Researcher: The target is Gar1, an H/ACA RNA-protein complex component from Thermoplasmata: MELLGIVEGITSEGHALVRCASVPELGSAVFDKDRNRIGSVKRILGPVDEPYASVSGEGVSGSLKGAKVYSGQGGNNGRNRGKGRKH

The starting nanobody is: QVQLQESGGGLVQAGGSLRLSCTTSGLTFSTADNSWFRQAPGEEREFVGAIFASDDSTDYADSVKGRFTISRDNAKNTFYLQMNSLKTEDTAVYYCAAWSKPYGSSGDYRDYWGQGTQVTVSS

A model of the two together, with the target as the first chain:
Amino acid sequence: MELLGIVEGITSEGHALVRCASVPELGSAVFDKDRNRIGSVKRILGPVDEPYASVSGEGVSGSLKGAKVYSGQGGNNGRNRGKGRKH
Amino acid sequence: QVQLQESGGGLVQAGGSLRLSCTTSGLTFSTADNSWFRQAPGEEREFVGAIFASDDSTDYADSVKGRFTISRDNAKNTFYLQMNSLKTEDTAVYYCAAWSKPYGSSGDYRDYWGQGTQVTVSS
């Protein structure tokens, strides 16, 4: 398991919003520190240099706020940050 | 050249309403996701909400649930943030961001950001 990020909070639709260090892969399975499955990455949003994963699944709950969560796959640093801003 | 221009910020009394606009150019608007973030002085940037191009679904931070609504107008290449029942804690600079995916790509995104617009909610 690789660190996906830290849960910032639970959104209005009941998704865990995870602040990530790099752009996550859509559909990745997401686990807590004890390897219990939380759900999967359904959406990616936010800036490329501070991306967020929206994680949906039956394991999502408010108790996740502030917790580290993990992907079940090896991830790469896909960091091409800071692009697309106005001068 | 992709540009995002926020407008509609300003001073409003608590309980009031304000609509922010994010007009885009140079972007393939129909496939772009929009997100809004805000940052108050001395605080970290906070997610506000998003609208997704694939199905026009929306999602919001819990702190704005039921008060804020994101929408889009494809004819005007514009995203909107409607803010109702404003509170003093909503005072912040609001940023529009858009994500555009390269054709045929998965997982690679380009983001675009506006310069931000100030919203000040007075008691």

Where does it sit?

Modeller: All structures and outcomes here are computed, not measured, and numbering runs sequentially along each chain. Binder Phe37, Phe47, Phe52 and Trp99 cover the target's Leu17, Tyr52 and Arg43 to Pro47 stretch. Binder Asp55 pairs with target Arg43, while binder Asp59 hydrogen-bonds around target Thr11 to His15.

Researcher: Would I regret ordering Phe52Met+Asp59Asn?

Modeller: Probably; predicted binding is far worse, with no reliable pose. These CDR2 mutations remove a ring lying against target Arg43 and Leu45, and the charge from a hydrogen-bond network. Either loss could be responsible.

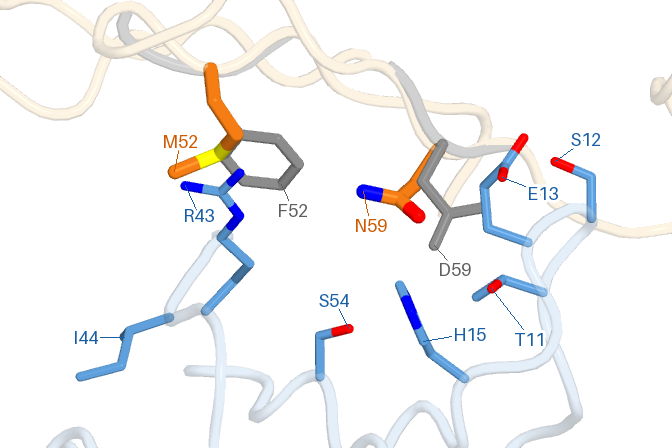
Phe52Met+Asp59Asn overlaid on the earlier pose near target Thr11, His15 and Arg43, with old side chains gray, new ones orange and target residues blue. Only one of the repeated predictions is pictured each time, with dashes for its possible hydrogen bonds; a bond that most other predictions lack is treated as absent in the text.

Researcher: Is Phe52Leu+Trp99Ala a better binder than the baseline?

Modeller: No, they're predicted to be on par, so the baseline stays. Leucine keeps the packing on target Arg43 and Leu45, while alanine gives up tryptophan's CDR3 contacts with target Ile44 to Pro47. The pose shifts, and binder Asp59 replaces Asp55 as the salt-bridge partner of target Arg43, perhaps compensating.

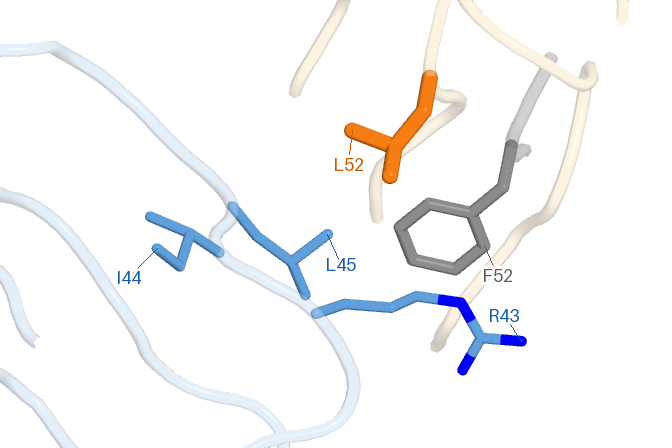
Phe52Leu beside target Arg43, Ile44 and Leu45.

Researcher: Keep, cut or indifferent on Phe52His+Asp55Lys+Tyr109Asn+Tyr112Phe?

Modeller: Cut; predicted binding worsens sharply, and no convincing pose emerges. Lysine puts a positive charge where aspartate paired with target Arg43, a plausible cause, though histidine also makes the neighbouring packing more polar. Both CDR3 tyrosines had little or no target contact.

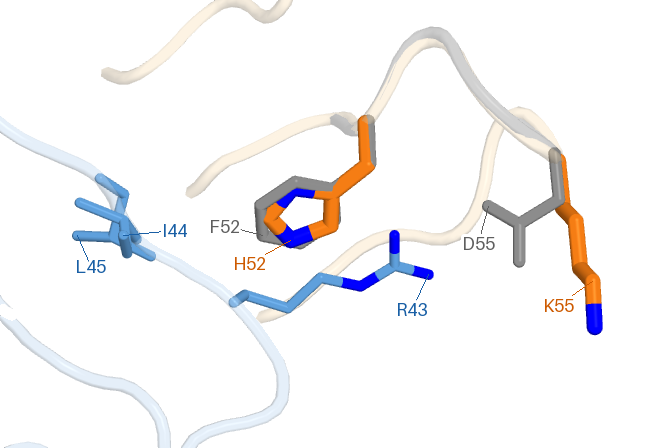
Phe52His and Asp55Lys overlaid on the earlier pose, near target Arg43 and Leu45.

Researcher: What does Phe52Asp+Asp55Gly do to binding strength?

Modeller: Predicted strength drops steeply, leaving no trustworthy pose. Glycine cannot pair with target Arg43, and aspartate is a poor substitute for a greasy ring against target Leu45. Moving the acid apparently doesn't make up for those losses.

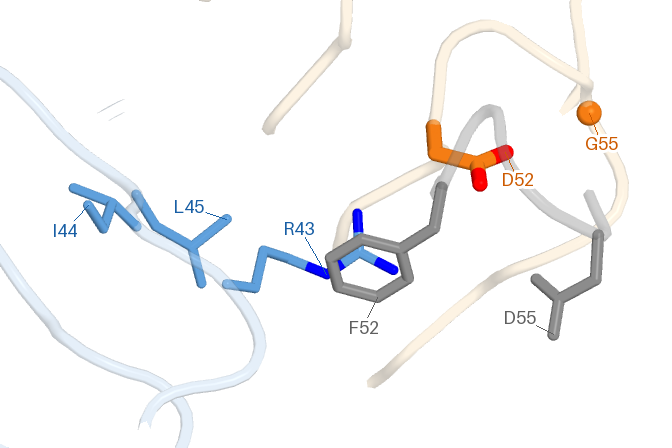
Phe52Asp+Asp55Gly near target Arg43, Ile44 and Leu45.

Researcher: How is binding affected by Phe52Tyr+Asp59Glu+Arg110Ile+Asp111Ala?

Modeller: Positively, in the prediction, and this becomes the baseline. Tyrosine preserves the ring's packing. The longer glutamate keeps hydrogen bonds to target Thr11 and His15, and trades those to target Ser12 and Glu13 for one to target Ser54. In CDR3, position 111 switches from target Pro47 to Val48, while 110 stays out of contact. No single mutation can take the credit.

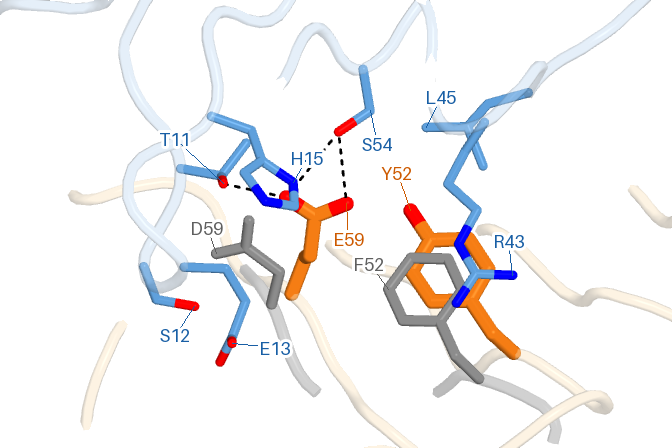
Asp59Glu and Phe52Tyr with target Thr11, His15, Arg43, Leu45 and Ser54.

Researcher: Is binding diminished with Thr31Ser+Tyr52Phe?

Modeller: Yes, it's predicted to be. Position 31 in CDR1 has no stable contact either way, and phenylalanine still meets target Arg43 and Leu45. But binder Ser35, Ala97 and Trp99 lose packing gained last round, so the tyrosine hydroxyl may help seat the binder.

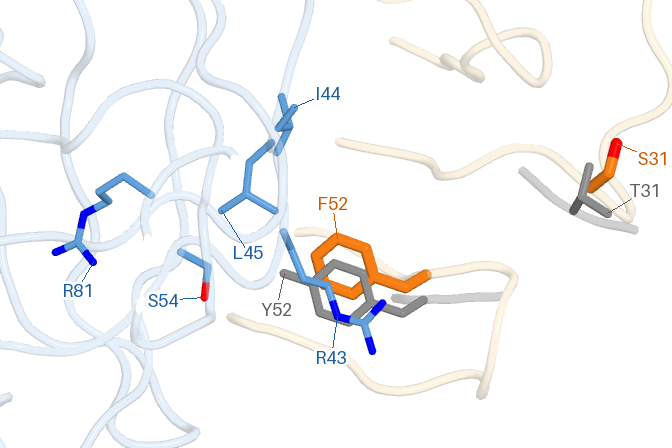
Tyr52Phe and Thr31Ser, with target Arg43, Leu45 and Ser54.

Researcher: Is Thr58Pro+Glu59Leu an order I'd regret?

Modeller: Probably; modelled binding is much worse, with no dependable pose. Leucine cannot make glutamate's hydrogen bonds to target Thr11, His15 and Ser54. Proline replaces a threonine that only grazed the target, but could distort the backbone.

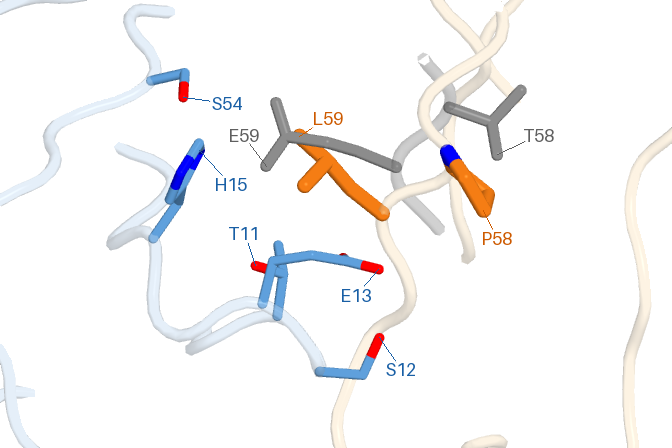
Thr58Pro+Glu59Leu near target Thr11, Ser12, His15 and Ser54.

Researcher: Does Thr31Leu+Ala111His beat the baseline?

Modeller: No, it's predicted to be poorer. Position 31 remains uninvolved. Histidine reaches beyond target Val48 to Ile44, Gly46 and Pro47, bonding to the Gly46 backbone, while binder Trp99 loses that same bond and some packing. The two bulky residues may be competing for space.

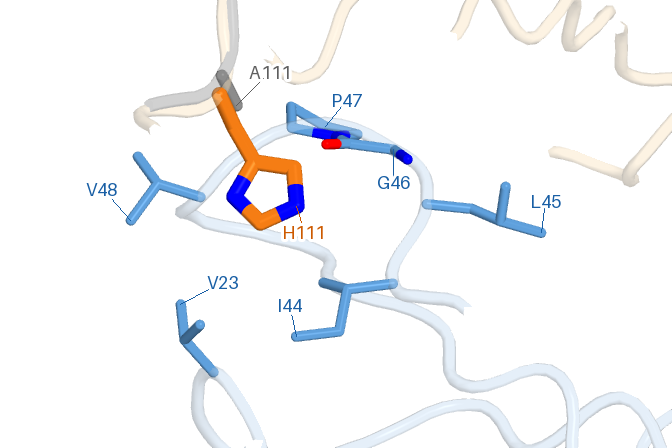
Ala111His beside target Ile44, Gly46, Pro47 and Val48.

Researcher: What's your call on Ala53Ile+Tyr109Leu?

Modeller: Cut; predicted binding worsens. Neither original residue has a lasting target contact. Isoleucine in CDR2 adds none, and leucine in CDR3 just brushes target Ile44. The contacts don't explain the decline.

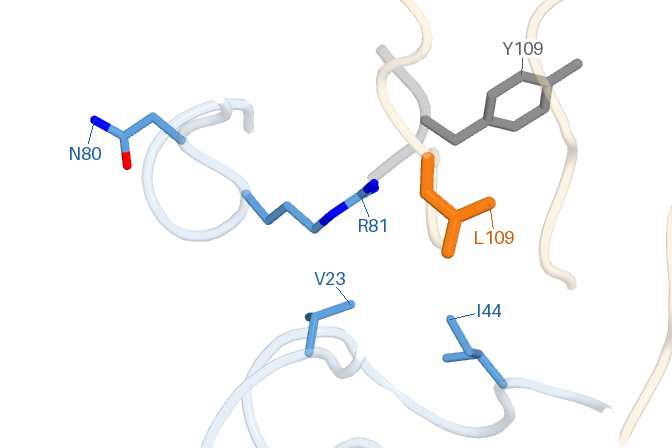
Tyr109Leu near target Val23 and Ile44.

Researcher: Identify the impact of Tyr52Phe+Ala53Pro.

Modeller: Computed binding strength decreases. Phenylalanine keeps target Arg43 but loses Leu45, and binder Ser54 and Asp55 both let go of that arginine. Proline makes no stable contact itself, but may bend CDR2 out of position.

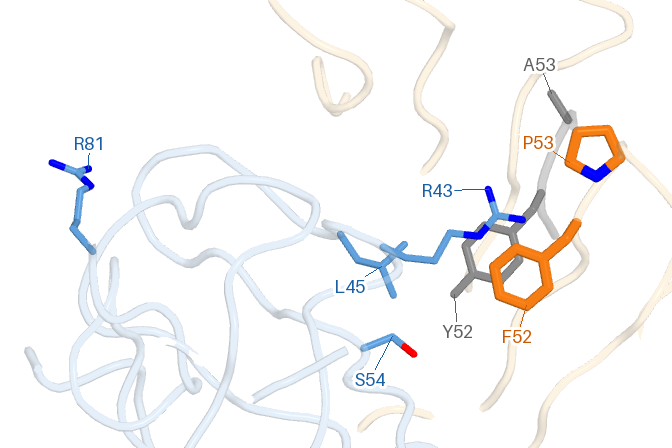
Tyr52Phe+Ala53Pro near target Arg43 and Leu45.

Researcher: How does Glu59Asn+Ala97Ser+Ser106Tyr+Tyr109Thr affect binding?

Modeller: Very negatively, by the prediction, with no credible pose. Serine makes the CDR3 contact with target Gly46 more polar, while 106 and 109 had no firm contacts to lose. Every variant so far without an acid at 59 has lost its pose, suggesting the charge matters, although other mutations always came along.

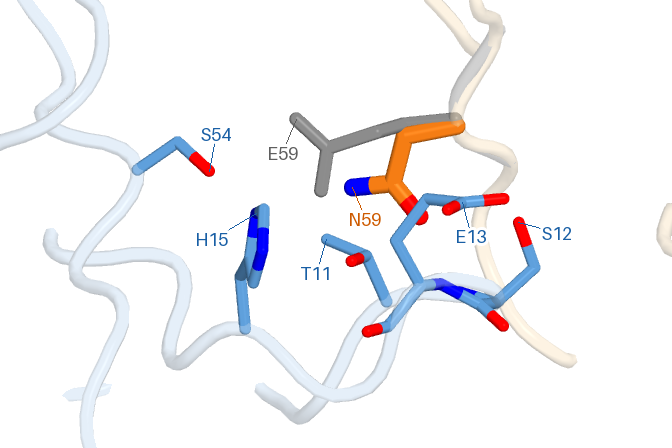
Glu59Asn overlaid on the earlier pose, near target Thr11, His15 and Ser54.

Researcher: Does Ala50Gly+Tyr109Glu diminish binding?

Modeller: Yes, in the model. Glycine removes CDR2's light touch on target Leu45, and glutamate brings a charge to the edge of hydrophobic target Val48. Binder Asp55 also loses its salt bridge and Trp99 its backbone bond, suggesting a wider loosening.

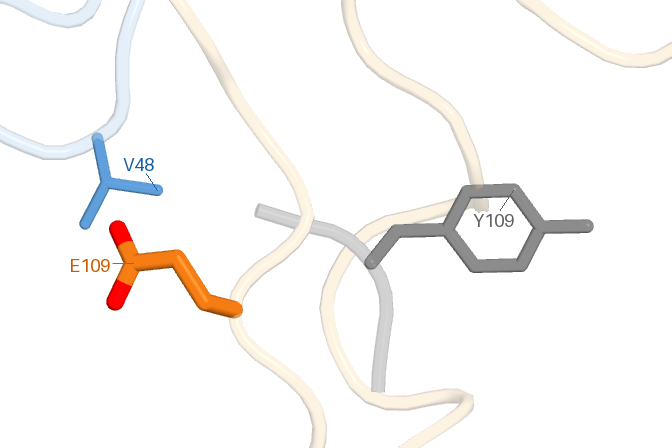
Tyr109Glu near target Val48, with the old binder overlaid on the new pose.

Researcher: Would I be sorry I ordered Trp99Ala+Lys101Ile?

Modeller: No, predicted binding improves, making this the baseline. Tryptophan's contacts with target Val23 and Ile44 to Gly46 vanish, and position 101 has no stable contact before or after. The pose shifts, however: binder Tyr109 now meets target Val23, binder Ser57 bonds to target Arg43, and binder Tyr60 packs against target Ser12. Removing bulk may let CDR3 resettle, though Trp99Ala brought no gain in its earlier pairing.

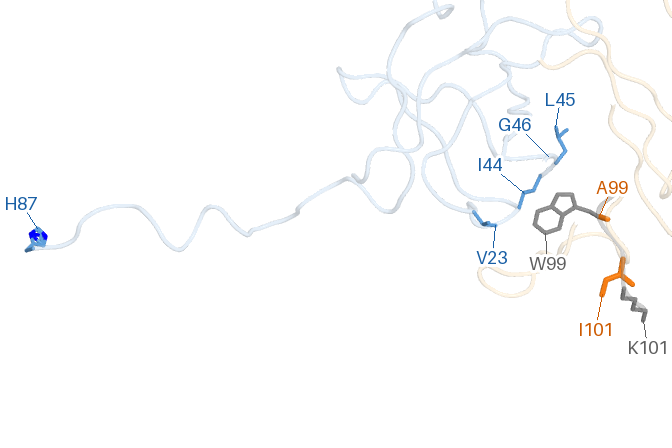
Trp99Ala+Lys101Ile near target Val23, Ile44, Leu45 and Gly46.

Researcher: Is the Ala32Tyr+Tyr103Ser version better than that baseline?

Modeller: Yes, it's predicted to be the better binder, and both mutations carry forward. Position 32 in CDR1 stays off the target, and serine gives up tyrosine's packing on target Ile44. Binder Ile101 now reaches target Leu26, so the benefit may come indirectly through loop shape.

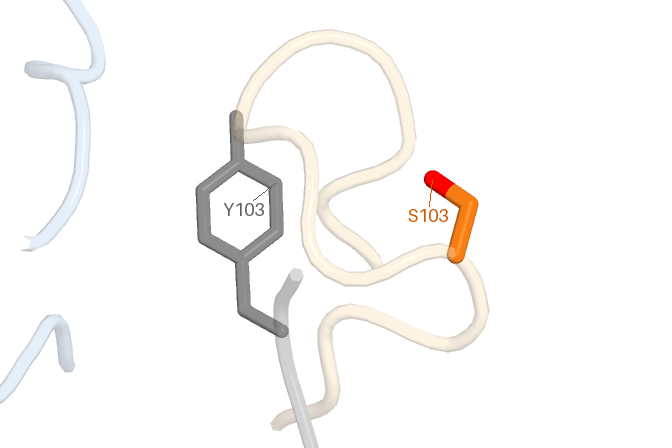
Tyr103Ser with the old binder overlaid on the new pose, and no target residue close enough to draw.

Researcher: Keep or cut Asp55Gln+Ile101Glu?

Modeller: Cut; predicted binding falls a long way. Neutral glutamine loses the salt bridge to target Arg43. Glutamate picks it up but abandons target Leu26, and binder Ser106 stops packing on target Glu25. A bridge from CDR3 apparently cannot replace the original arrangement.

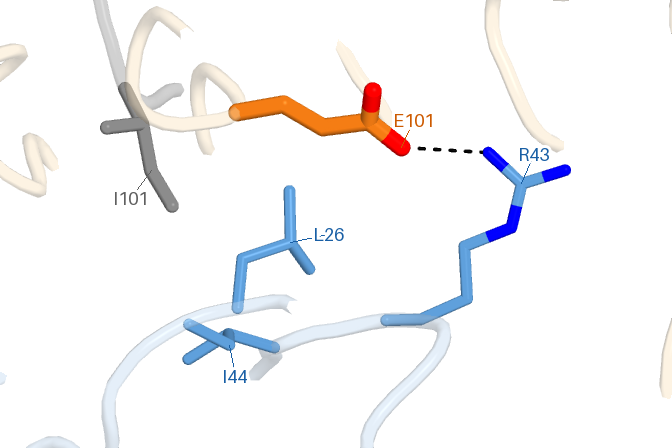
Ile101Glu with target Leu26, Arg43 and Ile44.

Researcher: What is the impact of Tyr52Phe+Glu59Asp+Ala99Trp+Ala111Ser?

Modeller: Predicted strength decreases greatly. Phenylalanine keeps its packing, but aspartate loses target Ser54 and, despite regaining its earlier bonds, sits near the like charge of target Glu13. Tryptophan returns to target Ile44 to Gly46, and serine bonds to the target Val48 backbone, while binder Ile101 and Ser106 lose target Leu26 and Glu25. Repulsion and a displaced CDR3 could both contribute.

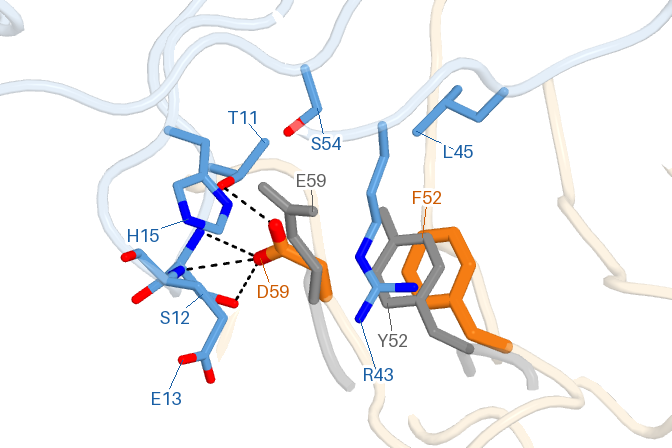
Glu59Asp and Tyr52Phe with target Glu13, His15, Arg43, Leu45 and Ser54.

Researcher: Which design comes out best overall?

Modeller: The one carrying Ala32Tyr+Phe52Tyr+Asp59Glu+Trp99Ala+Lys101Ile+Tyr103Ser+Arg110Ile+Asp111Ala, predicted to bind far better than the start, with a confidently modelled interface: QVQLQESGGGLVQAGGSLRLSCTTSGLTFSTYDNSWFRQAPGEEREFVGAIYASDDSTEYADSVKGRFTISRDNAKNTFYLQMNSLKTEDTAVYYCAAASIPSGSSGDYIAYWGQGTQVTVSS

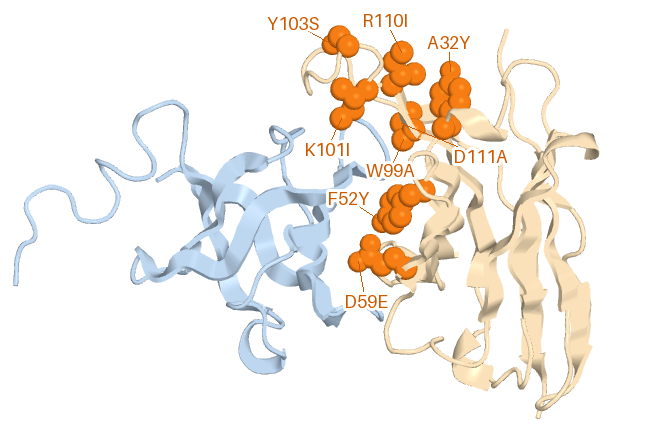
The final complex, with the target pale blue, the binder pale orange and side chains that differ from the start as orange spheres.

Researcher: So what does this target want?

Modeller: The predictions favor a hydrophobic core flanked by acids. Binder Phe37, Phe47, Ala50 and Tyr52 cover the surface around target Leu17, Leu45 and Gly46, with Trp113 against target Pro47. Binder Asp55, helped by Ser54 and Ser57, holds target Arg43. Binder Glu59 engages target Thr11, His15 and Ser54, while framework Tyr60 holds target Ser12 and framework Arg45 pairs with target Glu50.

In CDR3, they favor small residues at 99, 103 and 111, isoleucine at 101 against target Leu26, and serine at 106 bonding to target Pro24 and Glu25. Binder Tyr109 ends up covering target Val23, Ile44, Leu45 and Val48 and bonding to the backbone there.

They disfavor removing the acid at 55 or 59, replacing the hydrophobic body at 52 with a small polar or charged one, putting proline at 53 or 58, and crowding 99 or 111. Since mutations always came in groups, these preferences are inferences.